# Substitutions in an antibody Fv against a DUF5130 family protein

The target was a DUF5130 family protein from Actinomycetota, possibly a single domain of it.

Target sequence: MLAGDSLTTDDVERIEVTVARERARCGVDFSVYVGALEQGRDTALALHAELGEAADDAVLVAVDPGARSTEIVTGAKARRWVDDRACALAALAMISSLSGGDLVGGICHGLTTLGDQARHPQALHTDQP

Starting Fv, with the heavy chain (HC) and light chain (LC) each numbered sequentially: VH: EVQLVQSGAEVKKPGESLKISCKGSGYTFTSYLIHWVRQAPGQRLEWMGSIYPKSGKPAYNQKFKDRFVFSLDTSVSTAYLQISSLKAEDTAVYYCARSYKQTLNYWGQGTTVTVSS VL: DIQMTQSPSSVSASVGDRVTITCSASQGIRIFLNWYQQKPGKAPKLLIYHAKTLQSGVPSRFSGSGSGTDFTLTISSLQPEDFATYYCQYQYAYVATFGGGTKLEIK

Computed backbone of the complex, before any changes:
């Protein structure tokens, strides 16, 4: 789920490719929102809840470019694989790139960091498709 | 432009069934929850439930878990509300509405249902 | 289950008046409260979402405030077209609950 008037078609494709890659690596459903977070984390919670029944298994990465802020919301089941520390590290990675003016690179860096920090047993996951 | 267009008014007798349609246009139909809301004459708005078009799974207000069925046909971007074994108390206007950011930001025009002997 | 208690049930006011409508939740709902306007024979229209955010195209005389359990809709200078019934609504995940409504009559 992507929104924002500052993203080109190529930008959206880069983010979607990164989402698909990280899902394949760690088995977590990532969703991305780019746009206003009028009330910060509460707005991000509302956006995550719009995923309906899929919300429990999903991690939302929400970025407000105007406010230069990020929110990461983890579903109740997804929290098993992506904990608060992983989210904090990803948020820091994103802020670094956003401060340099690279919105898409920041989002992709955050997604990659989440995939790297996700709990997946290496032995179990290395044999799966 | 986002639009939700509902089927026309229905006049029915008790015991009959009906199916209300709600066709969405101007947006990606499968990306947004559809909610159903009832309003009996002179009464408050009453939430009936919702359905997620991507999964097809409904959630019902407990009051409406019997005789009311939500369904979809995503090939024509349409949500349906089916009411069976109609009762006089089912007389109401029925609305569909699209959800975004946990708001009901676009509404159908409503379908008036009259159930009378 | 979350209950929404809306008051008053009706109010009569003159053009130019300041009107305040309140809504209370039976438990904390953070900011997940919306306000709708409904005119006779029409579908509801979203006015304010998440307690205080004005929907696009809604006149600035409408404002909302509150969080947690207690919420307020204010019309700062009532206009003739504001005659309507107003509903508060809690919504989160795939459930929603409406308040009882407030009928606003303009003298």
């Amino acid at each position: 789920m992507l929104a924002g008037d500052s993203l080109t078609t190529d930008d959206v494709e880069r983010i979607e490719v990164t989402v698909a890659r990280e899902r394949a690596r760690c088995g977590v459903d990532f969703s991305v929102y780019v746009g206003a977070l009028e009330q910060g984390r509460d707005t991000a919670l509302a956006l995550h809840a719009e995923l309906g029944e899929a919300a429990d298994d999903a991690v939302l990465v929400a970025v407000d470019p105007g406010a230069r802020s990020t929110e990461i919301v983890t579903g109740a089941k997804a929290r098993r694989w992506v904990d608060d520390r992983a989210c904090a590290l990803a948020a820091l990675a994103m802020i670094s790139s956003l401060s340099g003016g690279d919105l898409v690179g920041g989002i992709c860096h955050g997604l990659t960091t989440l995939g790297d920090q996700a709990r997946h047993p290496q032995a179990l996951h290395t044999d799966q498709p | 432009e986002v639009q939700l267009v509902q089927s026309g008014a229905e006049v029915k007798k008790p015991g009959e069934s009906l199916k209300i349609s709600c066709k969405g246009s101007g947006y990606t139909f499968t990306s947004y929850l559809i909610h159903w809301v009832r309003q009996a004459p002179g009464q408050r708005l009453e939430w009936m439930g919702s359905i997620y078009p991507k999964s097809g799974k409904p959630a019902y207000n407990q009051k409406f878990k019997d005789r009311f069925v939500f369904s979809l046909d995503t090939s024509v971007s349409t949500a349906y509300l089916q009411i069976s074994s109609l009762k006089a108390e089912d007389t109401a206007v029925y609305y569909c509405a699209r959800s975004y950011k946990q708001t009901l930001n676009y509404w159908g025009q409503g379908t008036t249902v009259t159930v009378s002997s | 289950d979350i209950q929404m208690t809306q008051s008053p049930s009706s109010v009569s006011a003159s053009v130019g008046d300041r009107v305040t409508i309140t809504c209370s939740a039976s438990q904390g709902i953070r900011i997940f409260l919306n306000w709708y306007q409904q005119k006779p024979g029409k579908a509801p229209k979203l006015l304010i979402y998440h307690a205080k955010t004005l929907q696009s195209g809604v006149p600035s005389r409408f404002s909302g405030s509150g969080s947690g359990t207690d919420f307020t809709l204010t019309i700062s200078s009532l206009q003739p077209e504001d005659f309507a019934t107003y509903y508060c609504q809690y919504q989160y995940a795939y459930v929603a609950t409406f308040g009882g409504g407030t009928k606003l009559e303009i003298k």

All structures and binding outcomes here were predicted by computation, and none was measured.

## 1. HC S99K

Consider HC S99K, in CDR-H3. Relative to the starting design, the first parent, predicted affinity was sharply lowered. The serine had hydrogen-bonded to E50 on a target helix. Lysine might seem a natural partner for glutamate, but the mutant could not be placed reliably on the target, perhaps because the longer side chain lacked room.

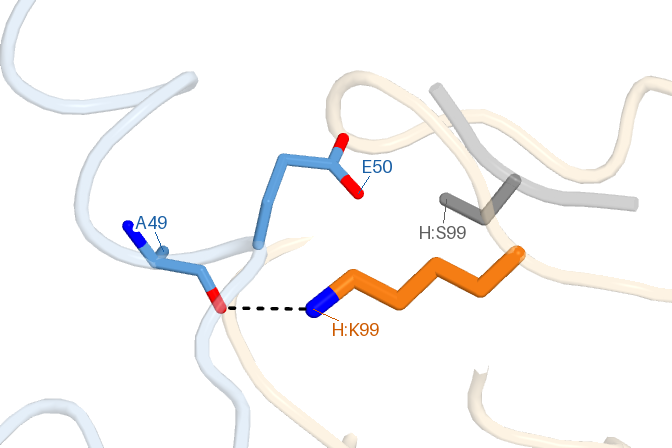
HC S99K near target A49 and E50, with the old side chain gray, the new one orange and target residues blue. Throughout, dashed lines are the polar contacts of just the one model drawn; the text goes by what most predictions agree on, which may be fewer bonds.

## 2. LC Y92I

With LC Y92I introduced in CDR-L3, predicted affinity fell steeply. The tyrosine had rested against target L45 and A49, whereas isoleucine made no consistent contact. Being hydrophobic was apparently not enough, and covering this patch of helix probably took the reach and breadth of a ring.

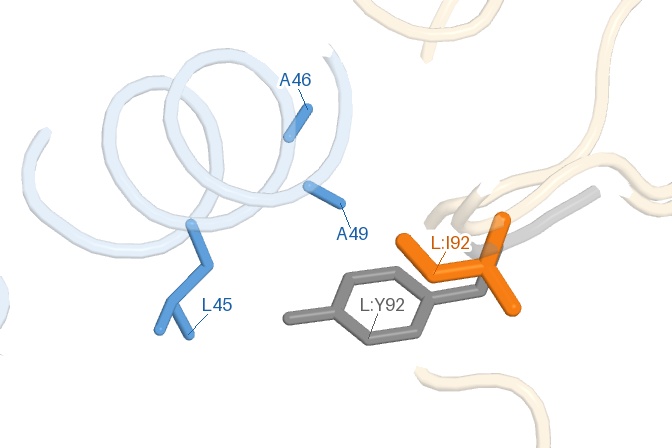
LC Y92I with target L45, A46 and A49.

## 3. HC K57R

For the HC K57R mutant, predicted binding persisted essentially unchanged. In CDR-H2, both lysine and arginine lay against target loop residue E53 and formed a salt bridge with it. The two long, positive side chains seemed interchangeable, and the parent was kept.

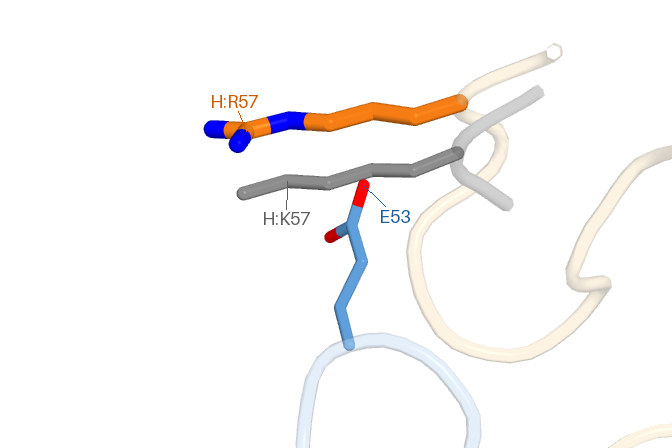
HC K57R beside target E53.

## 4. HC Y100H

As for HC Y100H, in CDR-H3, predicted binding improved. Tyrosine and histidine both only grazed target Y33, L47 and E50, so their own contacts did not explain the gain. Elsewhere, HC L33 now leaned on target E50, and HC K101 on target T43. The smaller ring may have let its neighbors settle closer. This mutant became the parent.

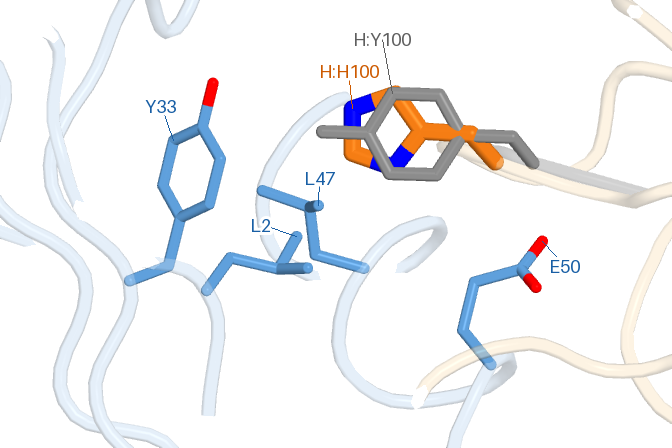
HC Y100H with target L2, Y33, L47 and E50.

## 5. LC F32L

Consider LC F32L, in CDR-L1, which greatly lowered predicted affinity. Phenylalanine had covered target D42 and A46, but leucine only skimmed A46. HC Q102 gained a hydrogen bond to the target A46 backbone, yet lost its contact with target A49, while LC Y92 lost target L45 and LC Y94 lost its packing against target E53. The flat ring probably helped seat the whole Fv along the helix.

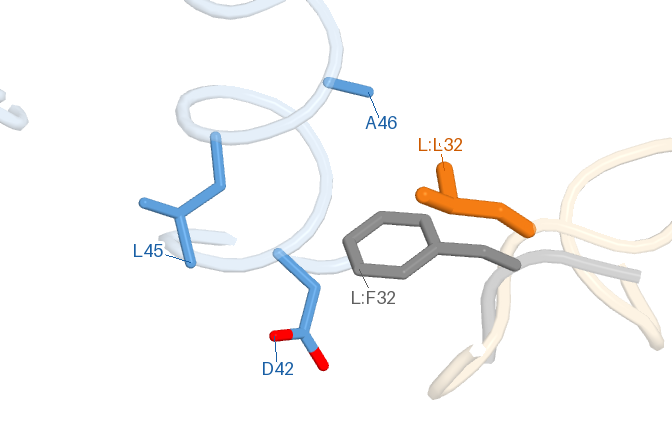
LC F32L with target D42, L45 and A46.

## 6. LC R30N

With LC R30N introduced in CDR-L1, predicted affinity fell. Arginine had formed a salt bridge with target D42, which short, neutral asparagine could not reproduce. The Fv adopted a different pose, leaving the asparagine in faint contact with target A3 through S6. The charge pair may have helped to orient the antibody.

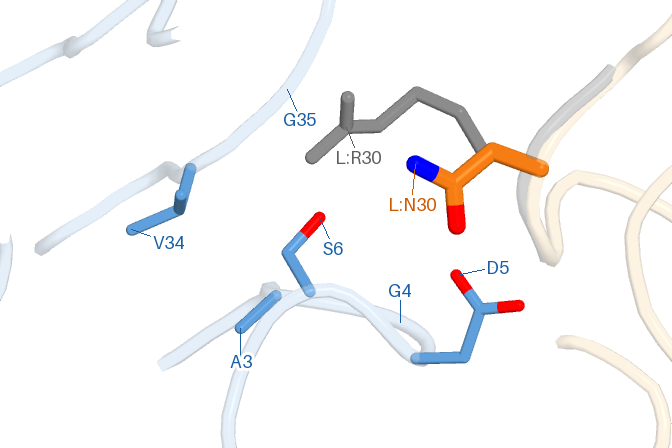
LC R30N near target A3 to S6, V34 and G35, with the old binder overlaid on the new pose.

## 7. HC K101L

For the HC K101L mutant, predicted binding deteriorated. This CDR-H3 lysine had made a salt bridge to target E38, hydrogen-bonded to target Y33 and the A36 backbone, and lain along T43 and L47. Leucine kept only the L47 contact and a main-chain hydrogen bond to target E50.

HC S55 gained a hydrogen bond to target E53, but HC L33 lost its contact with target E50 and LC Y49 its hydrogen bond to target E38. Leucine could evidently imitate part of lysine's hydrocarbon stem, but not its charged tip.

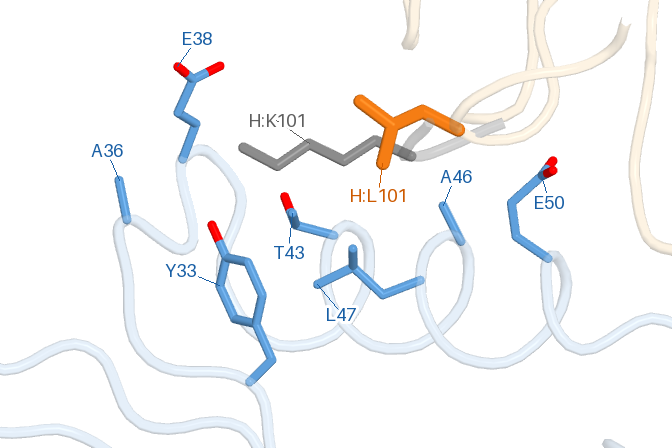
HC K101L with target Y33, A36, E38, T43, A46, L47 and E50.

## 8. HC Y32Q

In the case of HC Y32Q, in CDR-H1, predicted binding suffered. The tyrosine had no consistent target contact, and glutamine merely brushed target E50. The contacts left the loss unexplained, though the ring may have supported the antibody's own loops.

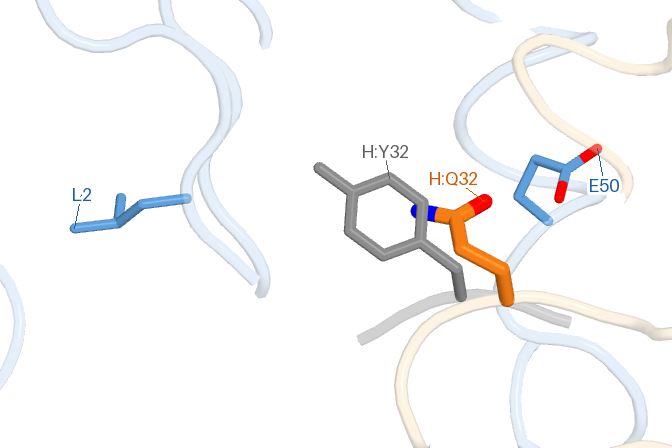
HC Y32Q near target L2 and E50.

## 9. HC L33Q

Consider HC L33Q, also in CDR-H1. Relative to the parent, predicted affinity was raised. Leucine had simply leaned on target E50, whereas glutamine hydrogen-bonded to its backbone. LC Y94 also gained a hydrogen bond to the target E53 backbone. An amide probably suited the end of this helix, where main-chain groups can lack partners. This mutant, carrying HC Y100H + HC L33Q, became the parent.

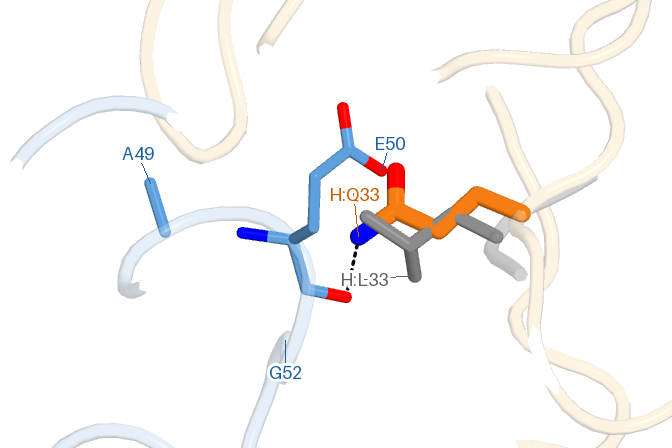
HC L33Q with target A49, E50 and G52.

## 10. HC S99R

With HC S99R introduced, predicted affinity dropped sharply. Arginine replaced serine's hydrogen bond to target E50 with a salt bridge and close packing. However, HC Y52 lost contact with target L51, HC K101 with target T43, and HC Q102 with target A49. The bulky side chain likely pushed its surroundings away, costing more than the charge pair returned.

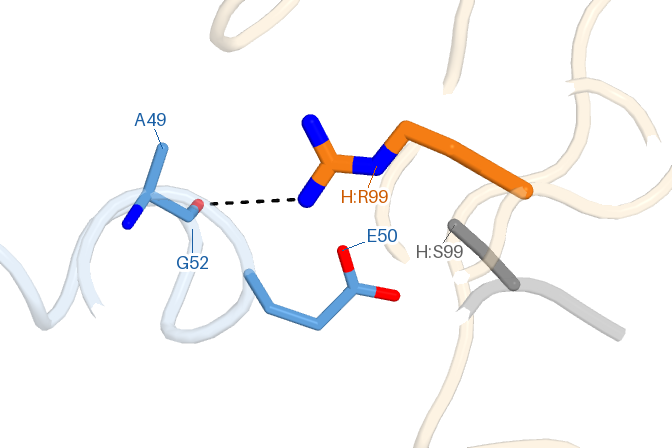
HC S99R with target A49, E50 and G52.

## 11. HC H100D

For the HC H100D mutant, predicted binding weakened. Histidine had lightly touched target Y33, L47 and E50, and aspartate grazed only E50. HC K101 lost its hydrogen bonds to target Y33 and the A36 backbone, and LC Y49 no longer lay against target E38. A negative charge on this acidic surface, or the loss of the ring, may have displaced the neighboring lysine.

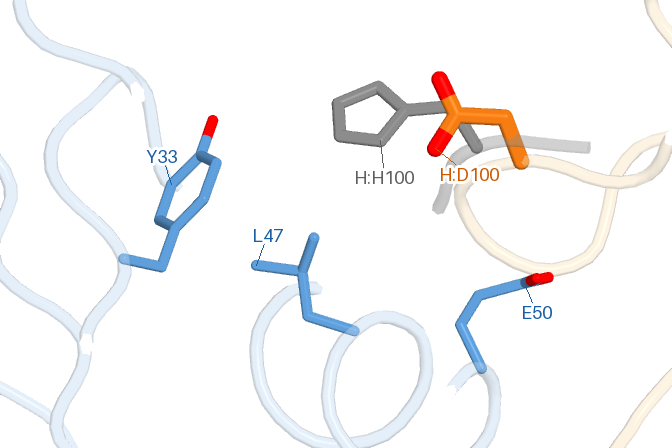
HC H100D with target Y33, L47 and E50.

## 12. LC R30K

As for LC R30K, predicted binding was essentially unaffected, and the parent was kept. Lysine preserved the salt bridge to target D42. Together with the asparagine mutant, this suggested that the position needed a long, positive side chain, and that either basic residue would serve.

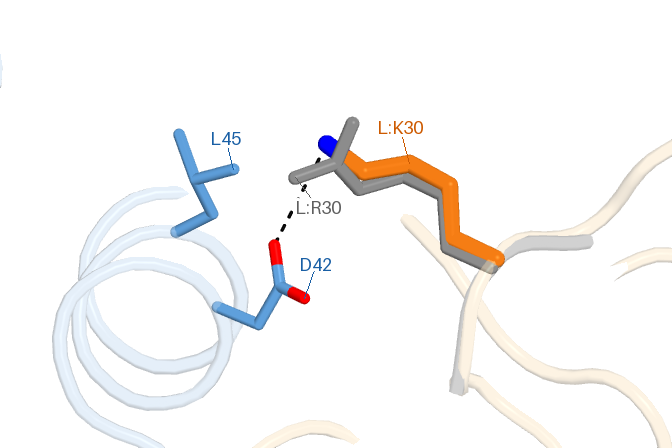
LC R30K with target D42 and L45.

## 13. HC S99T

Consider HC S99T, which lowered predicted affinity by a wide margin. Threonine kept the hydrogen bond to target E50, and that glutamate gained a hydrogen bond from the HC H100 backbone. Yet HC Q102 traded a hydrogen bond to target E50 for packing against it and lost target A49, while LC Y92 lost target L45. Like lysine and arginine, threonine was probably too big here, even with just one extra methyl group.

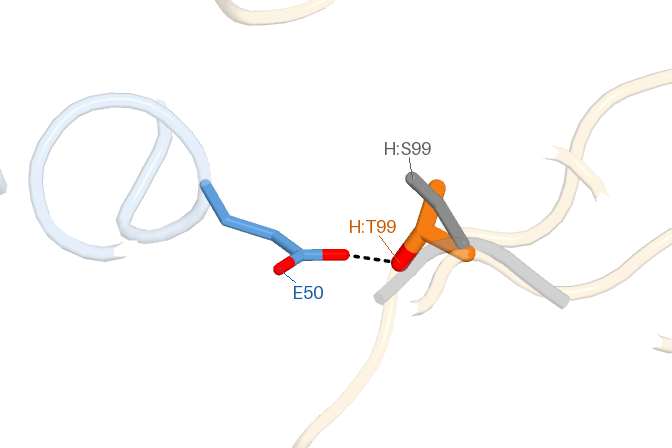
HC S99T beside target E50.

## 14. HC K57R

With HC K57R introduced again, now alongside HC Y100H + HC L33Q, predicted affinity held steady. The parent's lysine lay against target E53 without a salt bridge, and arginine restored one. That bridge brought no clear benefit, perhaps because water competed for the charges. Lysine was retained.

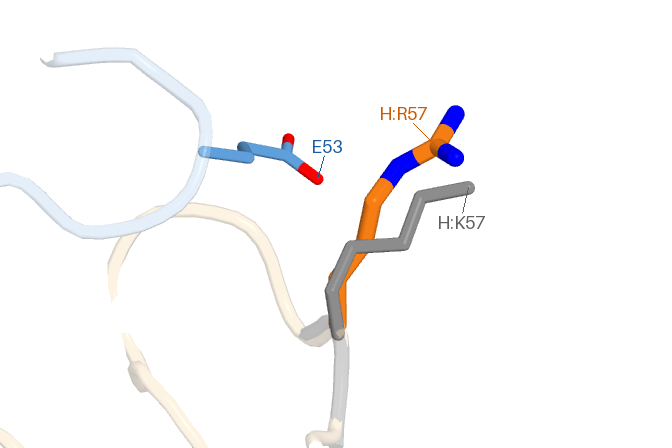
HC K57R with target E53.

## 15. HC Q33P

For the HC Q33P mutant, predicted binding deteriorated severely. Proline sat against target E50 but could not donate glutamine's hydrogen bond to its backbone. HC Y52 also lost contact with target L51, and HC K101 lost its hydrogen bond to target Y33. Beyond removing a donor, proline's rigid ring may have distorted the antibody backbone.

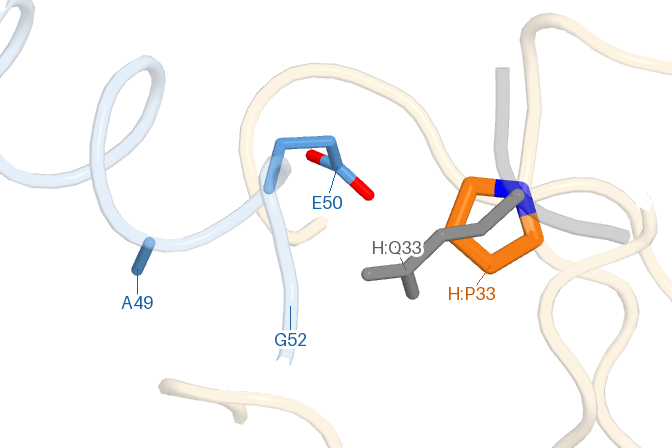
HC Q33P with target A49, E50 and G52.

## 16. HC Y32T

In the case of HC Y32T, predicted binding declined. In this parent the tyrosine just reached target L2, while threonine grazed target E50 instead. LC Y94 lost its hydrogen bonds to the backbone of target G52 and E53. Since glutamine had also fared worse, the ring seemed to matter indirectly, possibly by bracing nearby loops.

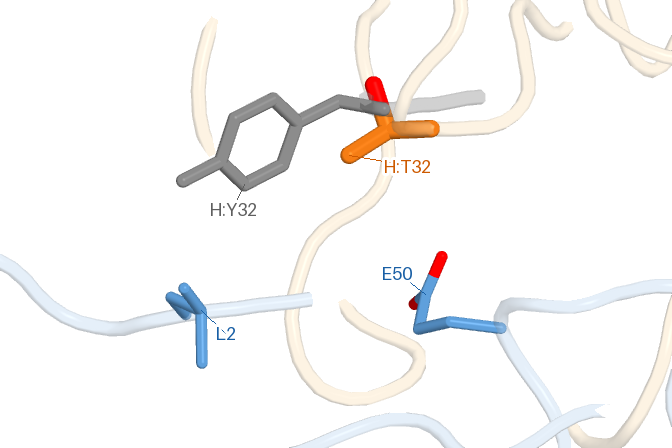
HC Y32T near target L2 and E50.

## 17. HC K57N

Consider HC K57N, which neither raised nor lowered predicted affinity appreciably. Asparagine kept lysine's contact with target E53 and added a hydrogen bond to it. A positive charge therefore appeared dispensable here, and the parent was kept.

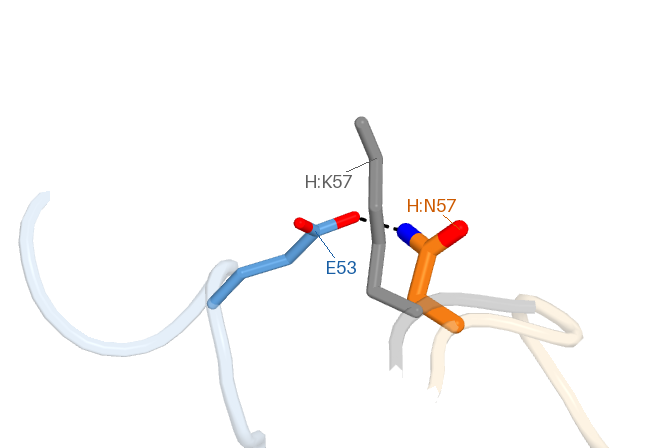
HC K57N beside target E53.

## The final design and what the target favors

The best design carried HC Y100H + HC L33Q. It was predicted to bind much better than the starting Fv, with a confidently modelled interface.

Final sequence: VH: EVQLVQSGAEVKKPGESLKISCKGSGYTFTSYQIHWVRQAPGQRLEWMGSIYPKSGKPAYNQKFKDRFVFSLDTSVSTAYLQISSLKAEDTAVYYCARSHKQTLNYWGQGTTVTVSS VL: DIQMTQSPSSVSASVGDRVTITCSASQGIRIFLNWYQQKPGKAPKLLIYHAKTLQSGVPSRFSGSGSGTDFTLTISSLQPEDFATYYCQYQYAYVATFGGGTKLEIK

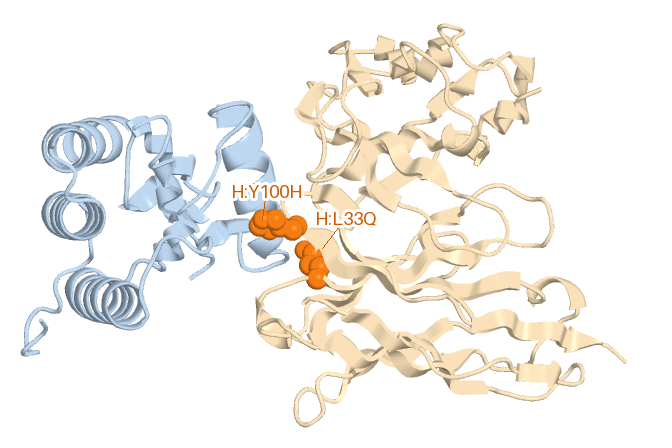
The final complex, with the target pale blue, the binder pale orange and the side chains that differ from the start as orange spheres.

The predictions favored a binder that fitted closely along the target helix from D42 to L51. Aromatic rings at LC 32 and LC 92 covered target D42, L45, A46 and A49, and aliphatic replacements did much worse. Target D42 called for arginine or lysine at LC 30. Lysine at HC 101 served both the nonpolar surface of target T43 and L47 and the polar groups of target Y33, A36 and E38.

Around target E50, the models favored precisely fitted hydrogen bonds, from serine at HC 99 and glutamine at HC 33. HC Q102 also bonded to that glutamate, HC Y52 met target L51, and LC Y94 bonded to the backbone of target G52 and E53, although these positions were never varied. Histidine at HC 100 and tyrosine at HC 32 were preferred despite little direct contact. HC 57 was tolerant, accepting lysine, arginine or asparagine opposite target E53.

The predictions argued against enlarging HC 99, placing aspartate at HC 100 or proline at HC 33, removing the rings at LC 32, LC 92 or HC 32, and neutralizing LC 30 or HC 101. Even on this acidic surface, a new salt bridge did not by itself improve predicted binding, and the fit of the surrounding residues appeared to matter more.